A histidine flanked by two lysines, on a helix beside a strand, marked the binding site on this ACT domain-containing protein from a Clostridiales bacterium. The binder was an antibody Fv. All structures and effects on binding were computed by a model, not measured.

Target: MNTILAIKVDGRTSNAVHVQEILTKFGCNIKARVGFHEASADHCAMDGIIILQLFGEEDIAKVMHKELDKLEGVSPKIIEF

Starting design: VH: EVQLVESGGGLVQPGGSLRLSCAASGFTFSNYKMHWVRQAPGKGLEWVGLIDPKSGSTIYDPKFQDRATISADNSKNTAYLQMNSLRAEDTAVYYCARQHKSRFDYWGQGTLVTVSS VL: DIQMTQSPSSLSASVGDRVTITCRASRDISFYLNWYQQKPGKAPKVLIYYEDVLEEGVPSRFSGSGSGTDYTLTISSLQPEDFATYYCLQVYSTPWTFGQGTKVEIK

Folding the sequences together gives this model.
Amino acid sequence: MNTILAIKVDGRTSNAVHVQEILTKFGCNIKARVGFHEASADHCAMDGIIILQLFGEEDIAKVMHKELDKLEGVSPKIIEF
Amino acid sequence: EVQLVESGGGLVQPGGSLRLSCAASGFTFSNYKMHWVRQAPGKGLEWVGLIDPKSGSTIYDPKFQDRATISADNSKNTAYLQMNSLRAEDTAVYYCARQHKSRFDYWGQGTLVTVSS
Amino acid sequence: DIQMTQSPSSLSASVGDRVTITCRASRDISFYLNWYQQKPGKAPKVLIYYEDVLEEGVPSRFSGSGSGTDYTLTISSLQPEDFATYYCLQVYSTPWTFGQGTKVEIK
């Protein structure tokens, strides 16, 4: 079942690069990505909101959430319909 | 050191009003959502609502929305809960709590509000 | 609103016992569940958040499990200082809602 994972990134955090690393790590589970930030989608200094449509096992979303939630200035949220 | 200190509790008659304060220190106040949670004597915890001090945005449990107003003064690092039309069932200890990520990592000591005729 | 049903309402156990407390949500809350401990006269403190993540400084005898609507707090070996009331809290959607609490008494 598809899951929506929203990620809010504080523009003052040094962790924007680590967000991109996590997204790359789980890239095969990302069906779609929409970002609202001041730079291109491949910019290391992420600012704003990223919305992901994920697919795969339910535990993938939980694992991504936990990895993102460890980062200061990064706020993941799973959205169930 | 993060600290939250509630004040403004006391004895109020039914139909009355109170304004509770939550003075915060040891952190950047505007970066954390602030919540109010109450506990009637011998009873469980009950969420009242929250404020995001950065935007001023508030969310309430619908059962309080007509009677409660949460506000913040960022220059004083203080959140407020105004309760109107108080009833006996509003007798409780009122806590403020700081939200970090998805949890309450710091709480104040609570302030007792007693509503009695 | 999401209702949280916590059980049991109270229990008595001996030091060293394994204790389990359960919390059931009225709908799927996707692991957005916290556990809080409250001792008499004190504010609550968080033990576990996001279903199974232990808050820093909390002893490892506390653990969380569950998914969907059903969640469990486990104390693997009850200690005298664990005498307290425990609350679950769903943080999936506002209004945030607590379970009614479980009082743990040491025999």

Numbering is sequential along each chain. Binder residues carry VH or VL, and unprefixed residues belong to the target. Initially, VL Y32 and VL Y50 lay against H65, VL E51 and VL D52 faced the helix lysines, and VH K101 reached the backbone around L71. Each trial was built on and compared with the reference, the best design up to that point.

## Trial 1: VL 32 and 50

VL Y32S/Y50N scored far below the starting design, and the model could not place it confidently. VL Y32 had hydrogen-bonded to H65 and the I78 backbone, while VL Y50 had covered K62, H65 and K66. Two small polar side chains probably could not replace that aromatic surface.

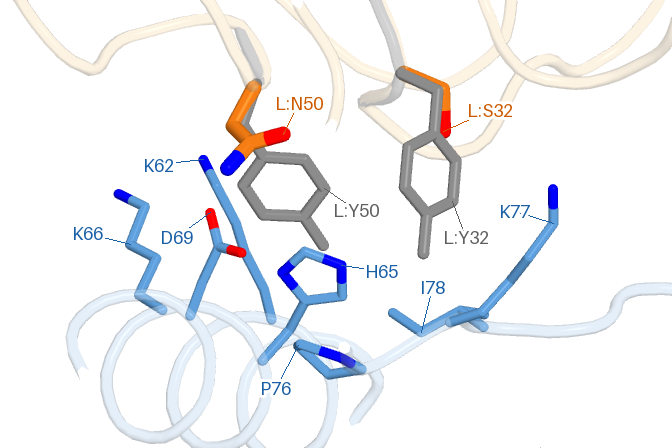
VL Y32S/Y50N overlaid on the earlier pose near H65 and I78, with old side chains gray, new ones orange and target residues blue. In every panel, a dashed line is a polar contact in that particular model; only those that persist from model to model count as bonds in the text.

## Trial 2: VL 50 and 53

VL Y50F/V53S was favored by the calculation and became the reference. VL F50 kept the packing against K62, H65 and K66, suggesting that the hydroxyl was dispensable. VL S53 largely gave up the valine's contact with K66. Elsewhere, VH K101 gained a salt bridge to D69, and VL D28 came near the like-charged E58. Neither substitution could be credited alone.

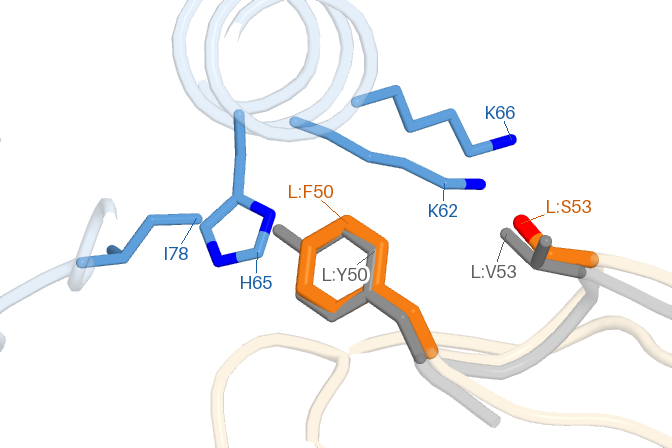
VL Y50F/V53S beside K62, H65, K66 and I78.

## Trial 3: VL 32 and 50

VL Y32F/F50G was predicted to be very harmful and yielded no reliable pose. It removed both the hydroxyl of VL Y32 and the ring of VL F50, so polar anchoring and packing around H65 probably suffered together.

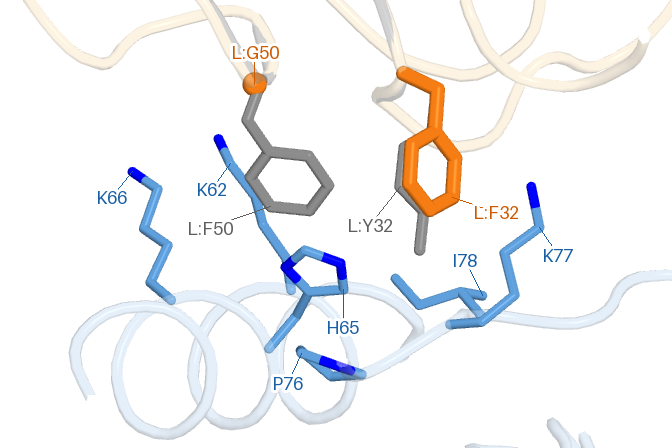
VL Y32F/F50G superimposed on the earlier pose, with K62, H65, K66 and I78.

## Trial 4: VL 30 and 92

The calculation strongly disfavored VL S30G/Y92P. VL G30 only grazed I78, against which the serine had rested. VL P92 lost the backbone hydrogen bond that the tyrosine made to K77 in the reference, and VL F31 left E58. Proline lacks an amide hydrogen and restricts the backbone, either of which may have disturbed CDR-L3.

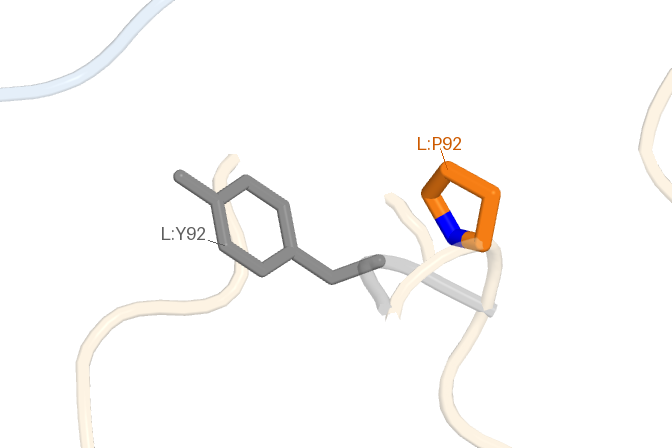
VL Y92P with the old binder placed on the new pose and no target residue near enough to draw.

## Trial 5: VL 30 and 31

VL S30F/F31K fell far below the reference, with no dependable placement. VL S30 had sat against I78, and VL F31 against E58 and K62. A bulky ring may have crowded the first site, while the new lysine may have repelled K62.

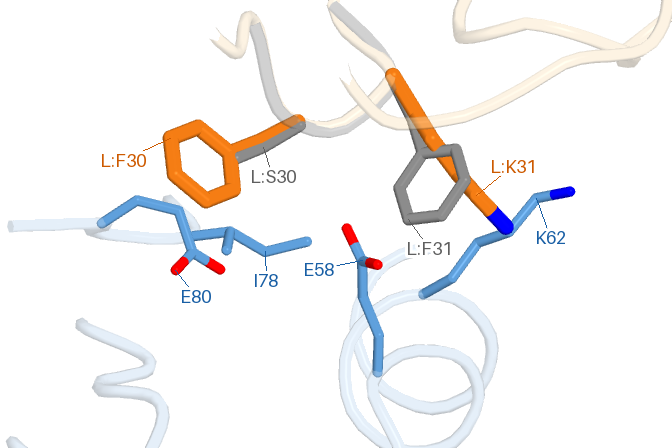
VL S30F/F31K overlaid on the earlier pose near E58, K62, I78 and E80.

## Trial 6: VL 50 and 52

VL F50V/D52Q was heavily disfavored, and its position on the target was uncertain. Valine offered less surface than the ring spanning K62, H65 and K66, and neutral glutamine could not reproduce the salt bridges from VL D52 to both lysines. Either loss might have been enough.

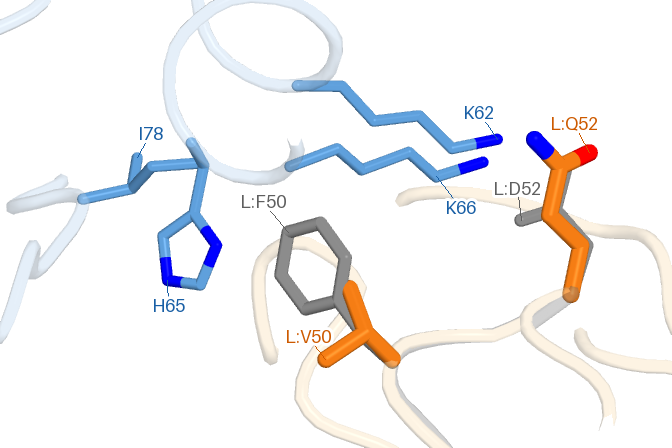
VL F50V/D52Q set on the earlier pose beside K62, H65 and K66.

## Trial 7: VL 31 and 32

VL F31Y/Y32F scored far below the reference and adopted a different pose. VL Y31 hydrogen-bonded to E67 and K70, while VL F32 left H65 and I78 for D59 and V63. The new contacts apparently did not compensate for those abandoned.

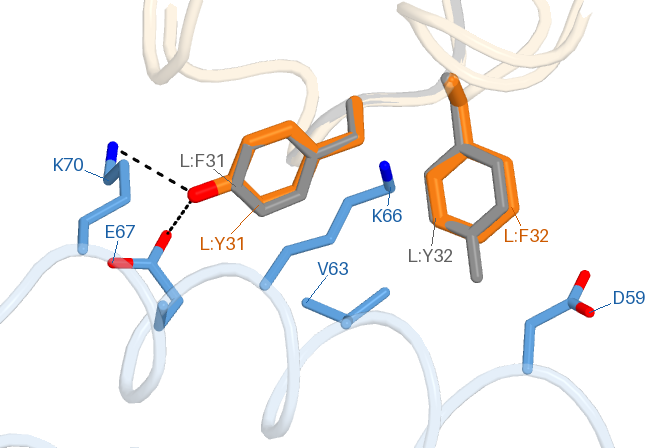
VL F31Y/Y32F with the old binder placed on the new pose, near D59, V63, E67 and K70.

## Trial 8: VL 92

VL Y92N was predicted to be helpful and was carried forward. The backbone hydrogen bond to K77 survived, so it did not require an aromatic side chain. VL D28 also lost its proximity to E58, which may have eased repulsion, but the local contacts did not explain the gain.

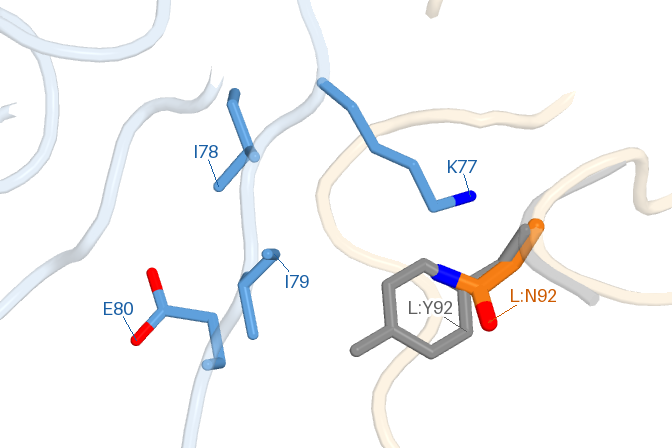
VL Y92N beside K77, I78, I79 and E80.

## Trial 9: VL 32

On its own, VL Y32W was strongly disfavored by the calculation. The pose changed, and the tryptophan lay against D59 and V63, without the tyrosine's hydrogen bonds to H65 and the I78 backbone. The larger indole probably could not match the fit and bonding geometry of the phenol.

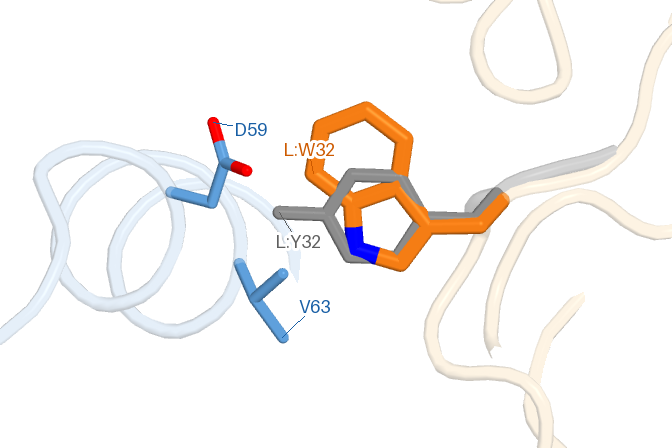
VL Y32W with the old binder placed on the new pose, near D59 and V63.

## Trial 10: VH 54 and 101

VH K54F/K101R scored below the reference. VH F54 removed a positive charge near R12 but made no lasting contact. In CDR-H3, VH K101 had hydrogen-bonded to the backbone of D69, L71 and V74. Arginine kept only the first of these bonds, though it formed a salt bridge with D69. A compact ammonium group may suit this cluster of carbonyls better than a flat guanidinium.

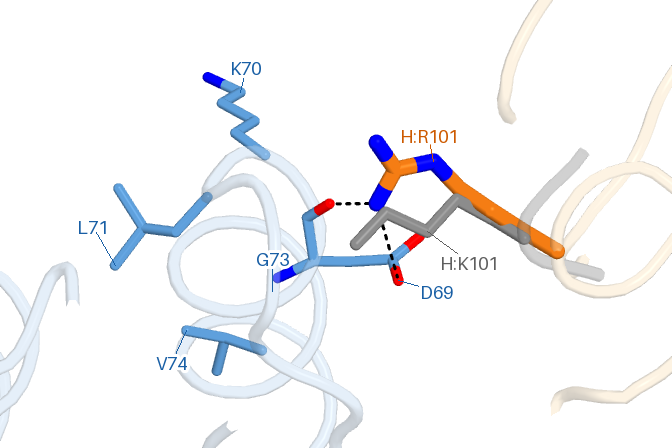
VH K101R among D69, L71, G73 and V74.

## Trial 11: VL 28 and 32

VL D28T/Y32F was predicted to be harmful. VL F32 packed against H65, K77 and I78 but lost both of the tyrosine's hydrogen bonds. VL T28 and VL S30 each gained one to E80, yet the design still lost ground. This pointed to the missing hydroxyl, although the pairing prevented a firm assignment.

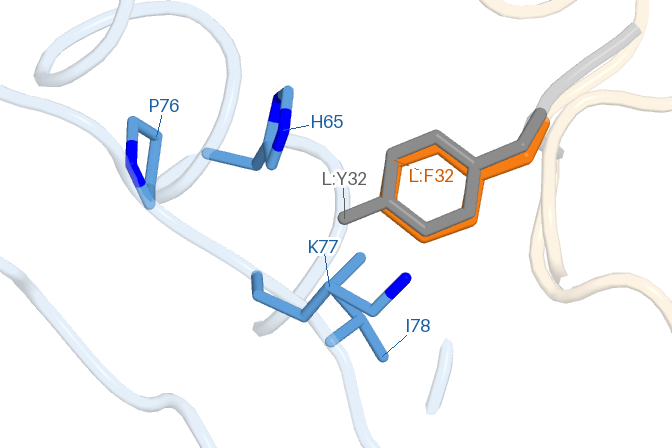
VL Y32F beside H65, P76, K77 and I78.

## Trial 12: VL 51 and 52

VL E51N/D52N scored far below the reference. Both acids had formed salt bridges with K62, and VL D52 another with K66. Afterwards, VL N51 hardly reached K62 and VL N52 made only a hydrogen bond to K66. Polarity without negative charge seemed a poor match for these lysines.

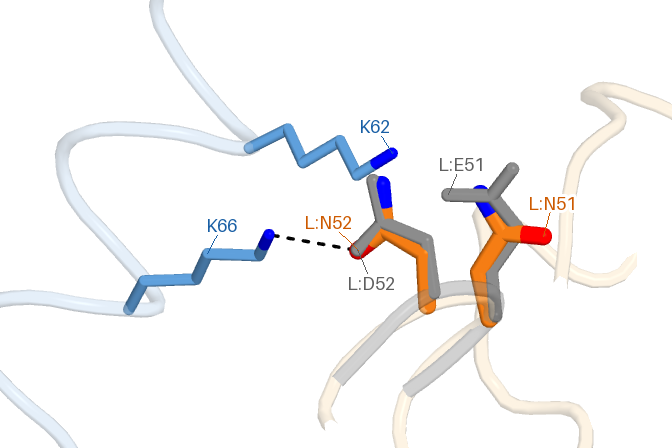
VL E51N/D52N facing K62 and K66.

## Trial 13: VL 30 and 51

The calculation strongly disfavored VL S30R/E51I. VL R30 lay against I78 and E80 without forming a salt bridge, and VL D28 came close to the like-charged E80. VL I51 still touched K62 but could not pair with its charge, a plausible part of the loss.

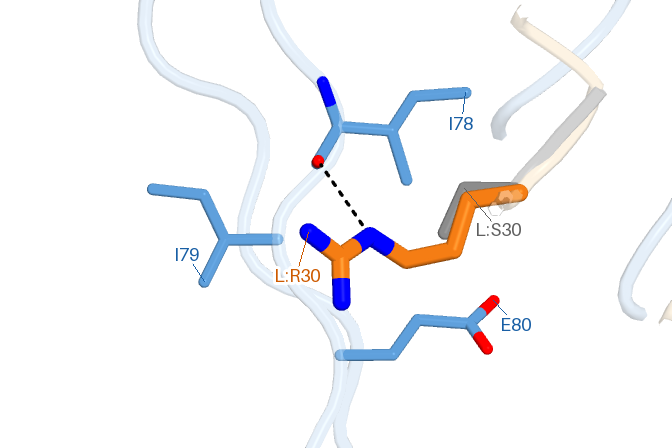
VL S30R beside I78, I79 and E80.

## Trial 14: VL 31 and 50

VL F31W/F50Q was predicted to be very harmful. VL W31 kept K62 and exchanged E58 for D59 and I78. VL Q50 touched only H65, where phenylalanine had also covered K62, K66 and I78. That shrunken footprint was a likely cause, though the tryptophan may have contributed.

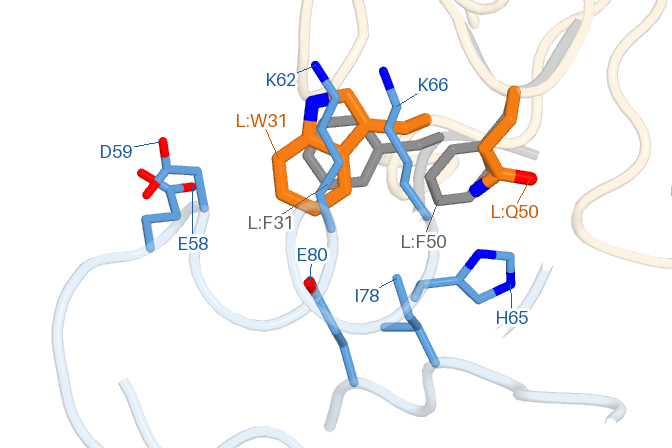
VL F31W/F50Q among D59, K62, H65, K66 and I78.

## Trial 15: VH 54

VH K54D was predicted to be harmless, scoring about level with the reference, and was not kept. It removed the like-charge approach to R12 without establishing a steady contact. This CDR-H2 position appeared peripheral, which made VH K101R the likelier cause of the loss in trial 10.

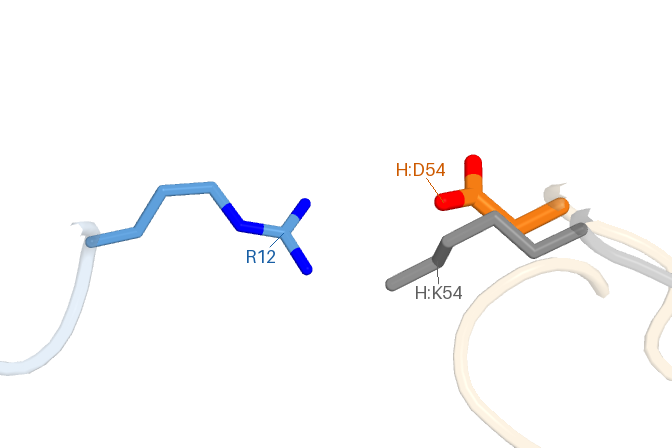
VH K54D near R12.

## Trial 16: VL 53 and 92

VL S53D/N92F scored far below the reference and could not be placed with confidence. VL S53 had only brushed K66, and VL N92 had bonded to K77 through its backbone. These contacts did not explain so large a drop, especially as the earlier tyrosine had been accommodated at VL 92.

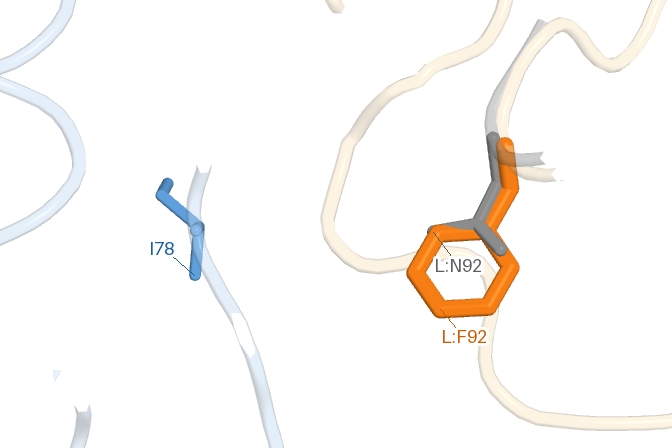
VL N92F overlaid on the earlier pose near I78.

## Trial 17: VL 28 and 51

VL D28G/E51D was favored by the calculation and became the reference. The shorter VL D51 kept the salt bridge to K62 and also packed against it. VL G28 made no steady contact but removed an acid near E80, to which VL S30 gained a hydrogen bond. Closer pairing and reduced repulsion may both have helped.

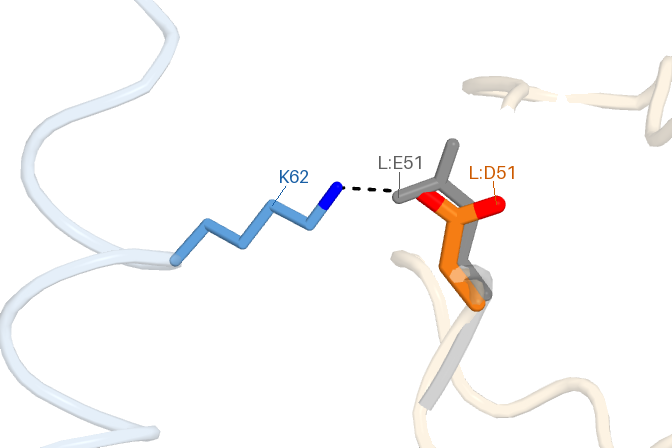
VL E51D beside K62.

## Trial 18: VL 50 and 52

VL F50M/D52L was strongly disfavored and gave no trustworthy pose. Flexible methionine replaced the ring covering K62, H65, K66 and I78, and leucine removed the charge paired with both lysines. Hydrophobicity alone appeared insufficient for this pair of CDR-L2 positions.

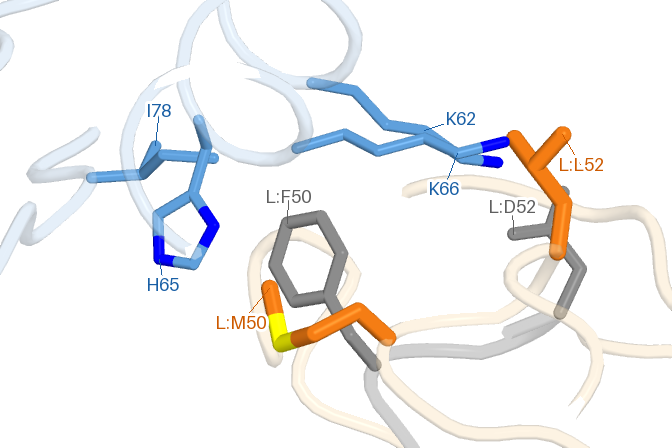
VL F50M/D52L superimposed on the earlier pose, with K62, H65, K66 and I78.

## The final design

The best design came from trial 17 and carried VL D28G/Y50F/E51D/V53S/Y92N, with VH unchanged. It scored far above the start, and its interface was predicted with confidence.

Final design: VH: EVQLVESGGGLVQPGGSLRLSCAASGFTFSNYKMHWVRQAPGKGLEWVGLIDPKSGSTIYDPKFQDRATISADNSKNTAYLQMNSLRAEDTAVYYCARQHKSRFDYWGQGTLVTVSS VL: DIQMTQSPSSLSASVGDRVTITCRASRGISFYLNWYQQKPGKAPKVLIYFDDSLEEGVPSRFSGSGSGTDYTLTISSLQPEDFATYYCLQVNSTPWTFGQGTKVEIK

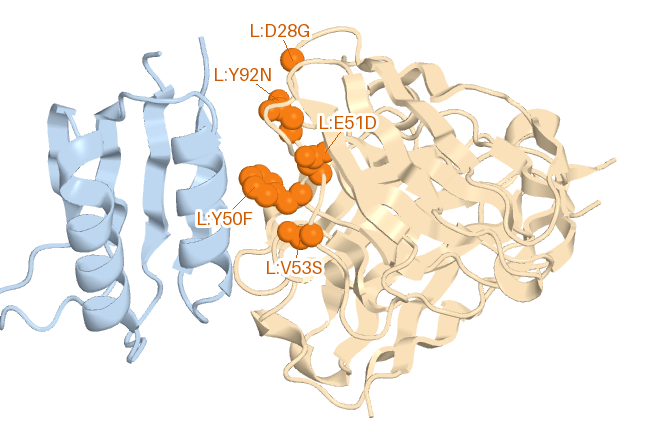
The whole final complex, with the target pale blue, the binder pale orange and side chains that differ from the start as orange spheres.

## What the target wants

The predictions favored two aromatic rings around H65: a tyrosine at VL 32, hydrogen-bonding to H65 and the I78 backbone, and a phenylalanine at VL 50, spread over the helix face and I78. K62 and K66 were best met by acids at VL 51 and VL 52, with VL F31 also resting on K62. A lysine at VH 101 suited D69 and the neighboring backbone carbonyls.

At the edges, the calculation favored a design with serine at VL 30 beside I78 and E80, no acid at VL 28, and asparagine at VL 92 preserving the backbone bond to K77. VH 54 appeared to matter little.

It disfavored every variant that replaced VL Y32, removed the ring at VL 50 or neutralized VL 51 or VL 52, as well as those with a bulky VL 30, a changed VL 31, proline at VL 92 or arginine at VH 101. Most of these were tested in pairs, and only VL Y32W was shown in isolation to be harmful in the predictions.